User: The target is phosphoribosylglycinamide formyltransferase from an Acidobacteriota bacterium, possibly just one domain of it: MSKLQKSEEREERVLAKLREICLALPGAREVRTWGHPTFQAGKKSFAVLEQYNGHLCICFKATLALQQLLIEDPRFFKSPYIGHQGWVSLIADRRPNWKEVQRLVRESHSLVSLFKPRSRMA

The starting design is an 88-residue minibinder: PSEEEKRLRRAYEEASEEELDEVVDIMREGEGEEFANEIAELAREVANEEGNKEAAAHILGHAYLIGKHHGNEKLAQKIVEVLKEVES

This is the structural model for those sequences.
Amino acid sequence: MSKLQKSEEREERVLAKLREICLALPGAREVRTWGHPTFQAGKKSFAVLEQYNGHLCICFKATLALQQLLIEDPRFFKSPYIGHQGWVSLIADRRPNWKEVQRLVRESHSLVSLFKPRSRMA
Amino acid sequence: PSEEEKRLRRAYEEASEEELDEVVDIMREGEGEEFANEIAELAREVANEEGNKEAAAHILGHAYLIGKHHGNEKLAQKIVEVLKEVES
């Protein structure tokens, strides 16, 4: 089995578990955004599976306080260019702790379900 | 990196939280050409109608780096072209 096939199989297994977790949440649906499997509550994303710098990553939203705690662990990093809003990326090259992922994704879903007005309203 | 890329990265680093939030909101509602077109319209409005070329550059810098992050070179190049337009 080629490196590419093994990588695709790992991504498929991680995506299957992420689907189980995300689609069990109220109003959740799967879409594809920016080329990546994405889970939304309404129109707001709460989890993304993407490749970044050669790593398979599960991305989710956290409070800024939780983000700062999580990124002390090298498995997590502040999501590039959107991290100011509390987004965190978890490296999932190896099997993640799915109980941990479930808790973090459930919190992300809760956070994005809160009302947030657009900043440039007339 | 090009001089435009250095300019755009600096502009991103100087952006206000409000400016960053606005770009992310657009990113979450559209991608590719749709994202690029909405960013370009916003940057032109801010530069020309609101008279704030620095805010336009902040918006463009953020959109540029999002495009590069996702490997979308077409988007990144369009953002460079819009930067040249609004700063001309």

Where do they meet?

Expert: The target offers strand residues such as T33, H36 and Y52, and loop residues including W34, P80, Y81, I82, H84 and Q85. The binder's helix 2 lies along target I82, H84 and Q85, while helix 4 reaches Y81, Y52 and H36. Binder M27, E31, F35, I66, H70 and L75 gather around target W34. All structures and binding outcomes here are predictions, with no measurements behind them.

User: Would R28F, in the binder's helix 2, strengthen its grip on the target?

Expert: Yes, it is predicted to strengthen binding. R28 only grazes target W87, whereas F28 packs against S45, I82 and W87. A flat, nonpolar ring probably suits this largely hydrophobic patch better than a flexible, charged chain. R28F is kept, and each round builds on the best design so far.

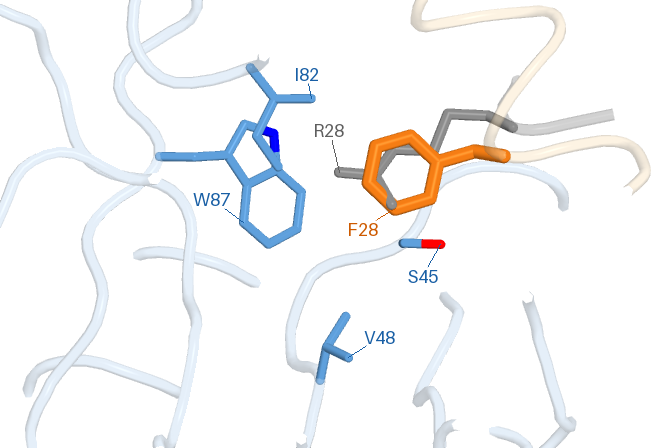
R28F with target S45, V48, I82 and W87, showing the old side chain in gray, the new one in orange and target residues in blue. Dashes in these pictures mark polar contacts in a single prediction; the text follows the consensus of the predictions, so the two can differ.

User: Is H62Y, in helix 4, an upgrade or a downgrade for binding?

Expert: A predicted downgrade. H62 hydrogen-bonds to the backbone of target Y81, and with tyrosine there is no reliable pose. The longer side chain may be unable to place its donor where histidine does. H62 stays.

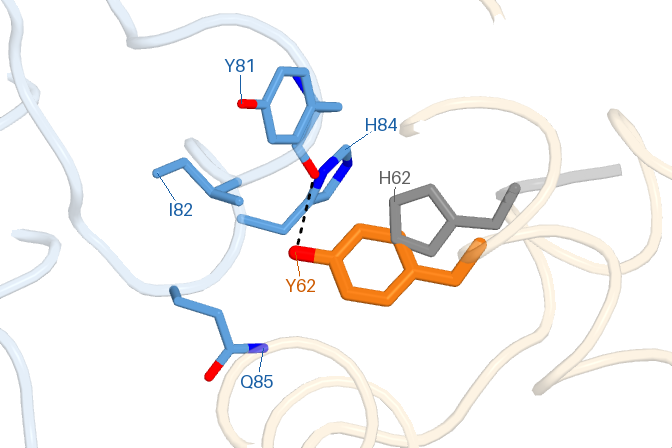
H62Y with target Y81, I82, H84 and Q85.

User: Does binding get worse or better with L65K, also in helix 4?

Expert: Worse, by prediction. L65 rests against the ring of target Y81, and the lysine variant cannot be placed with confidence. A charged group is probably a poor substitute for that nonpolar contact, so leucine remains.

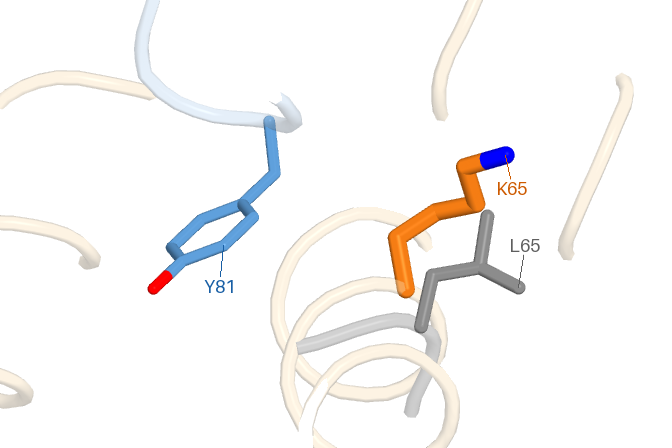
L65K with target Y81.

User: Categorise H69K, a turn further along: affinity-enhancing, affinity-reducing or affinity-neutral.

Expert: Affinity-enhancing, as modelled. H69 packs against target Y52, P80 and Y81. Lysine keeps those contacts and adds a salt bridge to target E50. The likely benefit is that its carbon chain still serves for packing while its positive tip reaches the acid. H69K joins R28F in the best design so far.

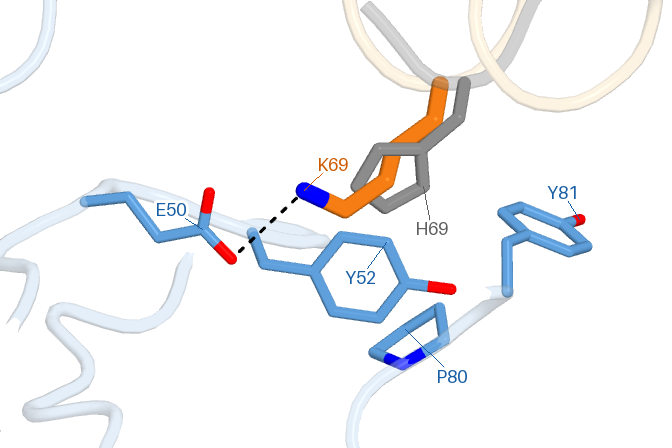
H69K with target E50, Y52, P80 and Y81.

User: Would H70M, next door, tighten the grip?

Expert: No, the predicted grip weakens. H70 both packs against target W34 and hydrogen-bonds to target H36. Methionine preserves only the packing, which suggests that the polar link matters. The swap is dropped.

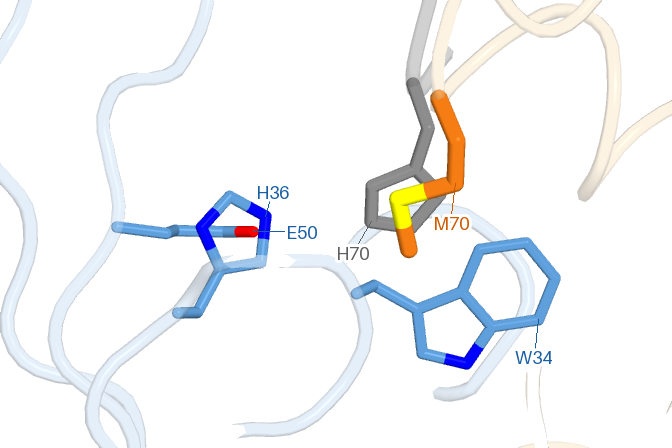
H70M with target W34, H36 and E50.

User: Upgrade or downgrade: L20S, in helix 2?

Expert: A downgrade in computed binding. L20 lies against target H84, which the short serine hardly reaches. Hydrogen bonds from binder D21 to target H84 and from binder H70 to target H36 also disappear. Leucine may help seat the binder as a whole, and it stays.

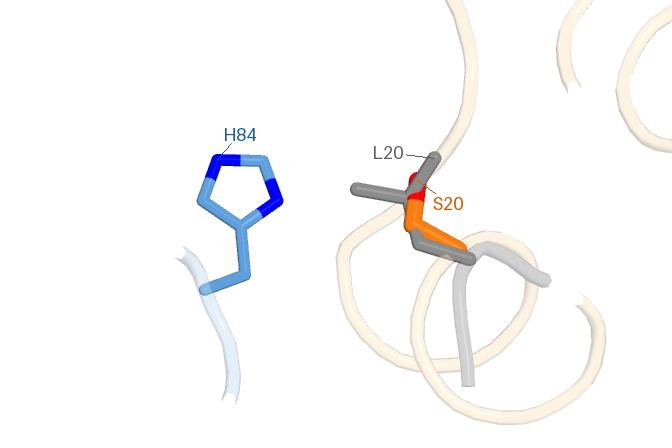
L20S with target H84.

User: Can you tell me whether binding gets worse or better with G32R, in the loop after helix 2?

Expert: Much worse, the prediction says. Binder G32 only brushes target W34, yet arginine leaves no trustworthy pose. So faint a contact does not explain the result. Glycine can adopt backbone angles that other residues find costly, and the loop may need that freedom. G32 is retained.

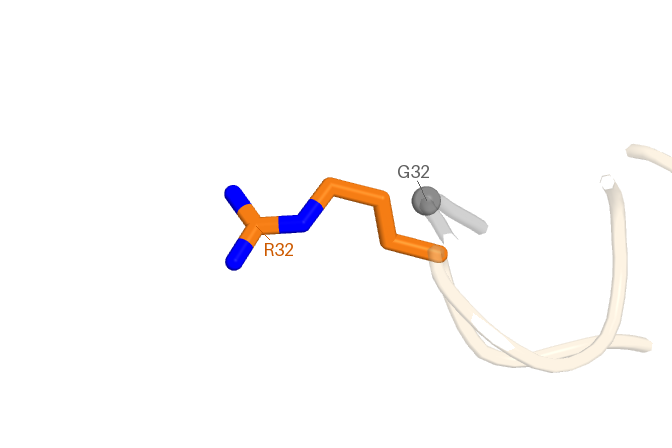
G32R, with the variant laid onto the earlier design's pose and no target residue near enough to draw.

User: Is V24F, in helix 2, affinity-enhancing, affinity-reducing or affinity-neutral?

Expert: Strongly affinity-reducing, by prediction. V24 nestles against target I82 and Q85, while the phenylalanine variant finds no dependable pose. The space probably fits a small branched side chain and cannot take a ring. The swap is discarded.

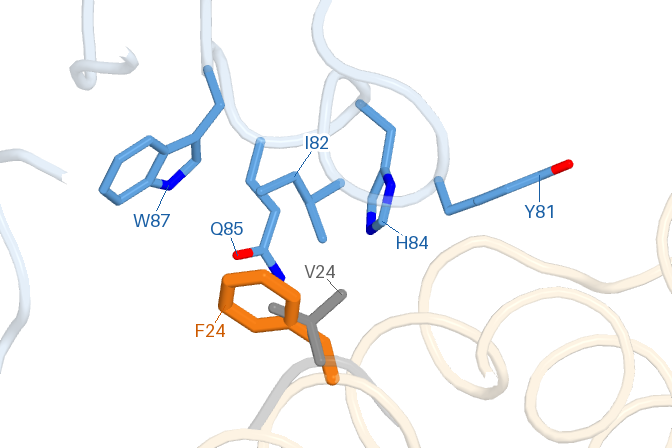
V24F with target Y81, I82, H84, Q85 and W87.

User: Would E31L, in the loop after helix 2, strengthen the binder's hold?

Expert: No, it is expected to weaken the hold greatly. E31 packs against target W34 and hydrogen-bonds to its backbone. With leucine, the placement of the binder becomes uncertain. Leucine's side chain cannot hydrogen-bond, so a polar anchor is probably what goes missing. E31 stays.

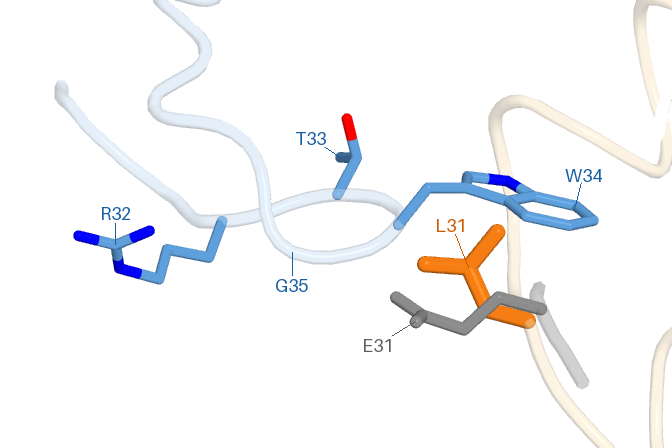
E31L, with the variant laid onto the earlier design's pose, beside target R32, T33, W34 and G35.

User: Is H70F, in helix 4, an upgrade or a downgrade?

Expert: A large predicted downgrade. Phenylalanine packs against both target W34 and H36, but loses histidine's hydrogen bond to H36. Methionine loses the same bond, so packing alone seems insufficient here. The stiff, bulkier ring may also be harder to accommodate. H70 is kept.

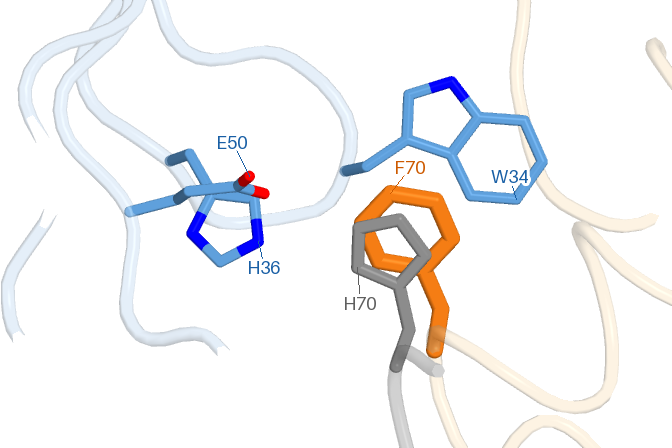
H70F with target W34, H36 and E50.

User: Does R9L, in helix 1, make binding worse or better?

Expert: Worse, as modelled. R9 has only a glancing contact with target Y81, and leucine makes no lasting contact with the target. Binder D21 gains packing against target Q85. These small changes do not account for the decline, and R9 remains.

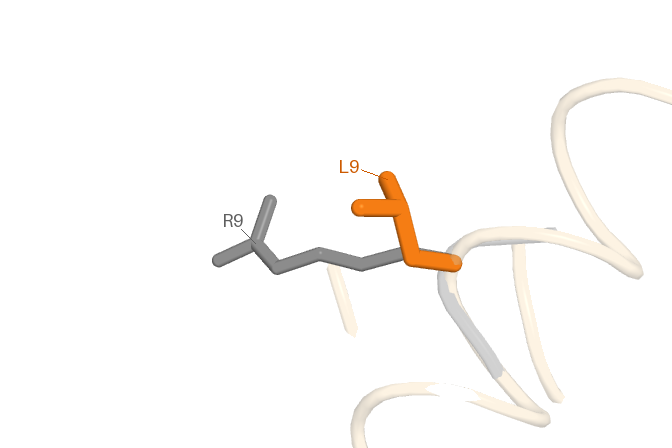
R9L, with the old binder laid onto the new pose and no target residue close enough to show.

User: Categorise K69E, in helix 4: does it enhance affinity, reduce it or leave it alone?

Expert: It sharply reduces predicted affinity. Glutamate still packs against target Y52 and Y81, but loses lysine's P80 contact and its salt bridge to E50. Binder D21 gains a backbone hydrogen bond with target H84, and binder F28 regains an intermittent contact with I82, without making up the loss. Two acids near each other probably repel, which fits the gain from lysine. K69 stays.

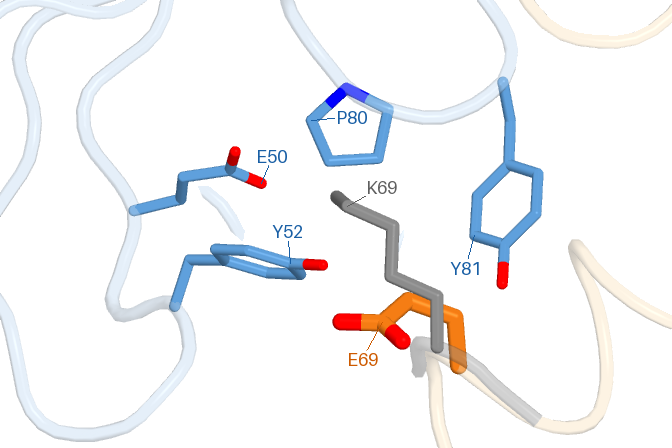
K69E with target E50, Y52, P80 and Y81.

User: Would I66M, in the same helix, improve the grip?

Expert: No, the computed grip is far weaker. I66 packs against target W34, whereas methionine contacts target Y81 instead. Both side chains are hydrophobic, so shape is the likely issue: branched isoleucine may support the tryptophan in a way that the flexible chain cannot. I66 is retained.

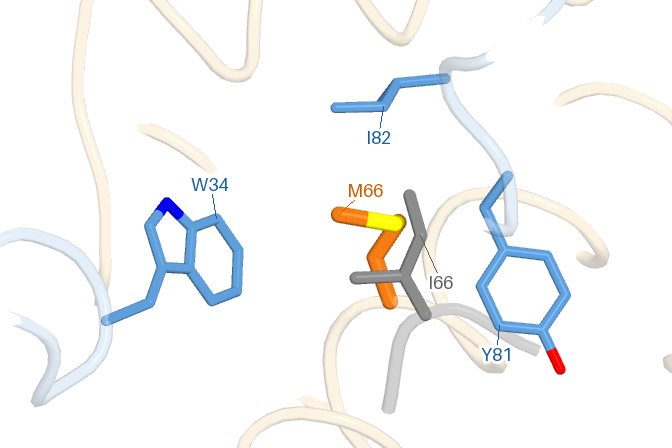
I66M with target W34, Y81 and I82.

User: For binding, is F28Y in helix 2 an upgrade or a downgrade?

Expert: A downgrade, by prediction. Tyrosine forms a hydrogen bond to target W87 but gives up phenylalanine's packing against S45 and W87. Together with the arginine result, this suggests that the patch prefers a plain nonpolar ring to one with a polar tip. F28 stays.

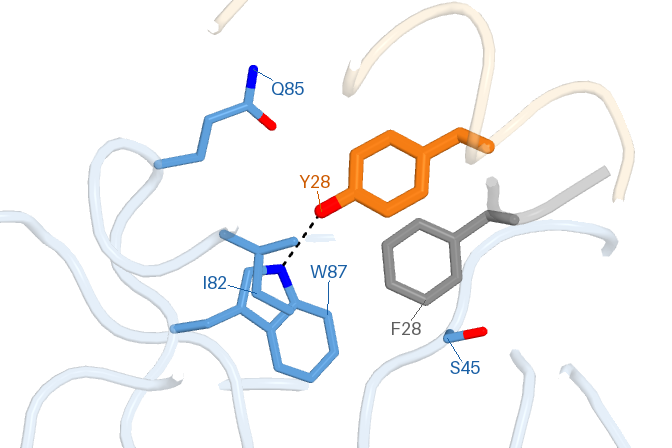
F28Y with target S45, I82, Q85 and W87.

User: Is binding worse or better with its neighbour swapped, M27A?

Expert: Worse, in the prediction. M27 spans target W34 and I82 and has a backbone hydrogen bond with W34. Alanine keeps both W34 contacts but falls short of I82. Methionine's length probably fills the space between the two target loops, so it remains.

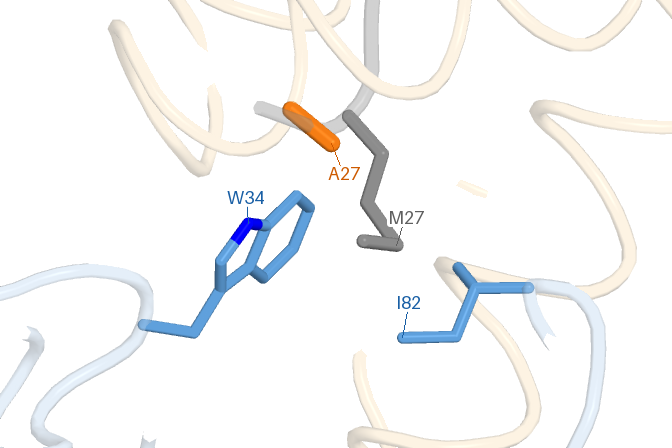
M27A with target W34 and I82.

User: Categorise L65E, in helix 4, as affinity-enhancing, affinity-reducing or affinity-neutral.

Expert: Heavily affinity-reducing, as computed. In place of leucine's packing against target Y81, glutamate gives no credible pose. Both charges fare badly here, which points to a need for a nonpolar side chain beside the ring. L65 is kept.

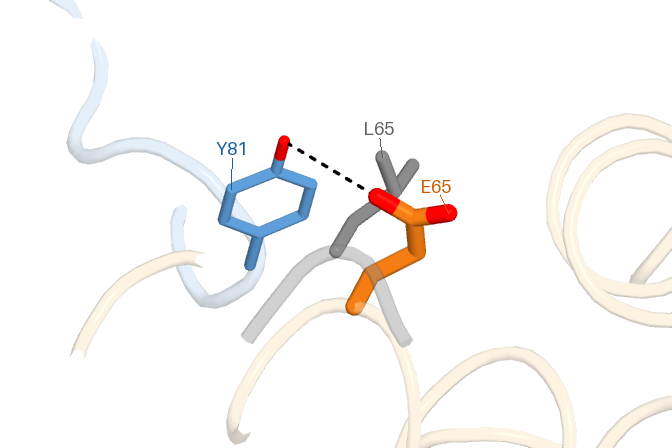
L65E with target Y81.

User: Would D21Y, in helix 2, strengthen binding?

Expert: No, it is predicted to weaken binding severely. D21 hydrogen-bonds to target H84 and Q85, and the tyrosine variant has no convincing pose. A bulky ring probably cannot reproduce the short reach of the carboxylate. D21 stays.

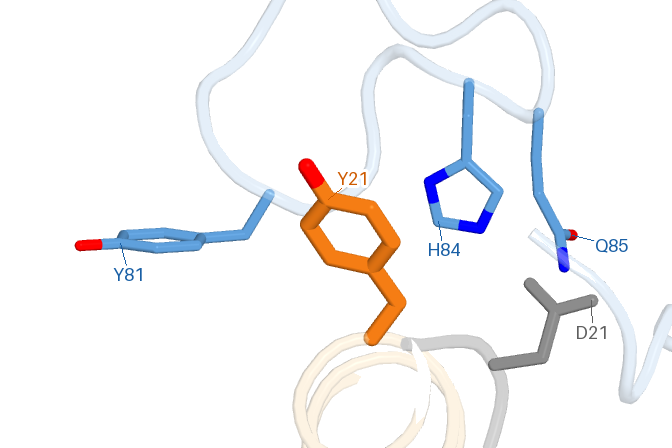
D21Y with target Y81, H84 and Q85.

User: Is V24T, in the same helix, an upgrade or a downgrade?

Expert: A large predicted upgrade. Threonine keeps valine's packing against target I82 and Q85, and adds both packing and a hydrogen bond with H84. Nearby, binder L20 gains a backbone hydrogen bond with target H84, binder D25 bonds to Q85, and binder F28 settles against I82. Unlike phenylalanine, threonine is about the size of valine, so it probably supplies a polar partner without crowding. V24T is carried forward.

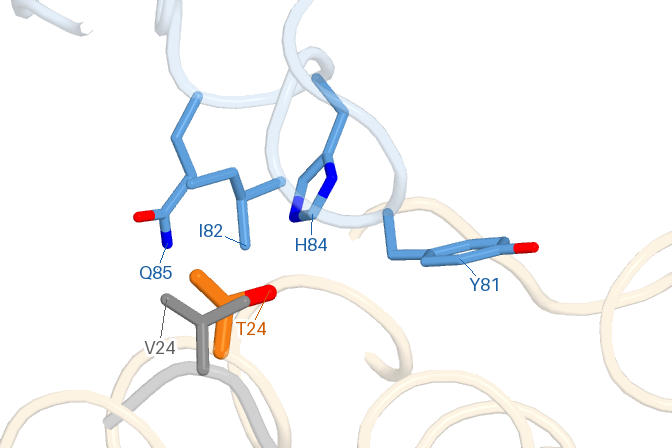
V24T with target Y81, I82, H84 and Q85.

User: Which design is best overall?

Expert: The one carrying V24T/R28F/H69K. It has a confidently modelled interface and is predicted to bind far better than the start. Its sequence is: PSEEEKRLRRAYEEASEEELDEVTDIMFEGEGEEFANEIAELAREVANEEGNKEAAAHILGHAYLIGKKHGNEKLAQKIVEVLKEVES

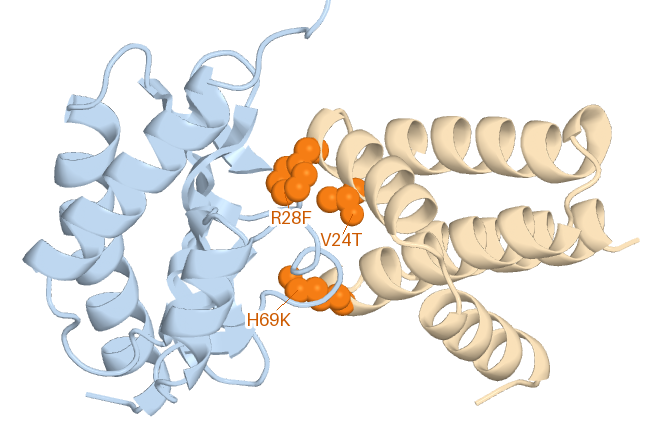
The whole final complex, with the target in pale blue, the binder in pale orange and the side chains that differ from the start as orange spheres.

User: What does this target want from a binder?

Expert: The predictions favor nonpolar packing against its exposed rings, held in place by short polar links. Around target W34, that means binder I66 and M27, with F35 and L75 also in contact though never varied. Binder E31 bonds to the W34 backbone, and binder H70 to target H36. Target Y81 favors leucine at binder position 65 and histidine at 62 for its backbone.

The target's S45, I82 and W87 patch prefers phenylalanine at binder position 28, and target E50 favors lysine at 69. Target H84 and Q85 are best served by leucine at 20, aspartate at 21 and a small, hydroxyl-bearing threonine at 24.

The predictions disfavor bulky rings at binder positions 21 and 24, tyrosine at 28 or 62, either charge at 65, an acid at 69 and methionine at 66. They also argue against shortening 20 or 27, or trading the hydrogen bonds at 31 and 70 for hydrophobic side chains. Binder G32 and R9 hardly contact the target, yet each does better than the replacement tried.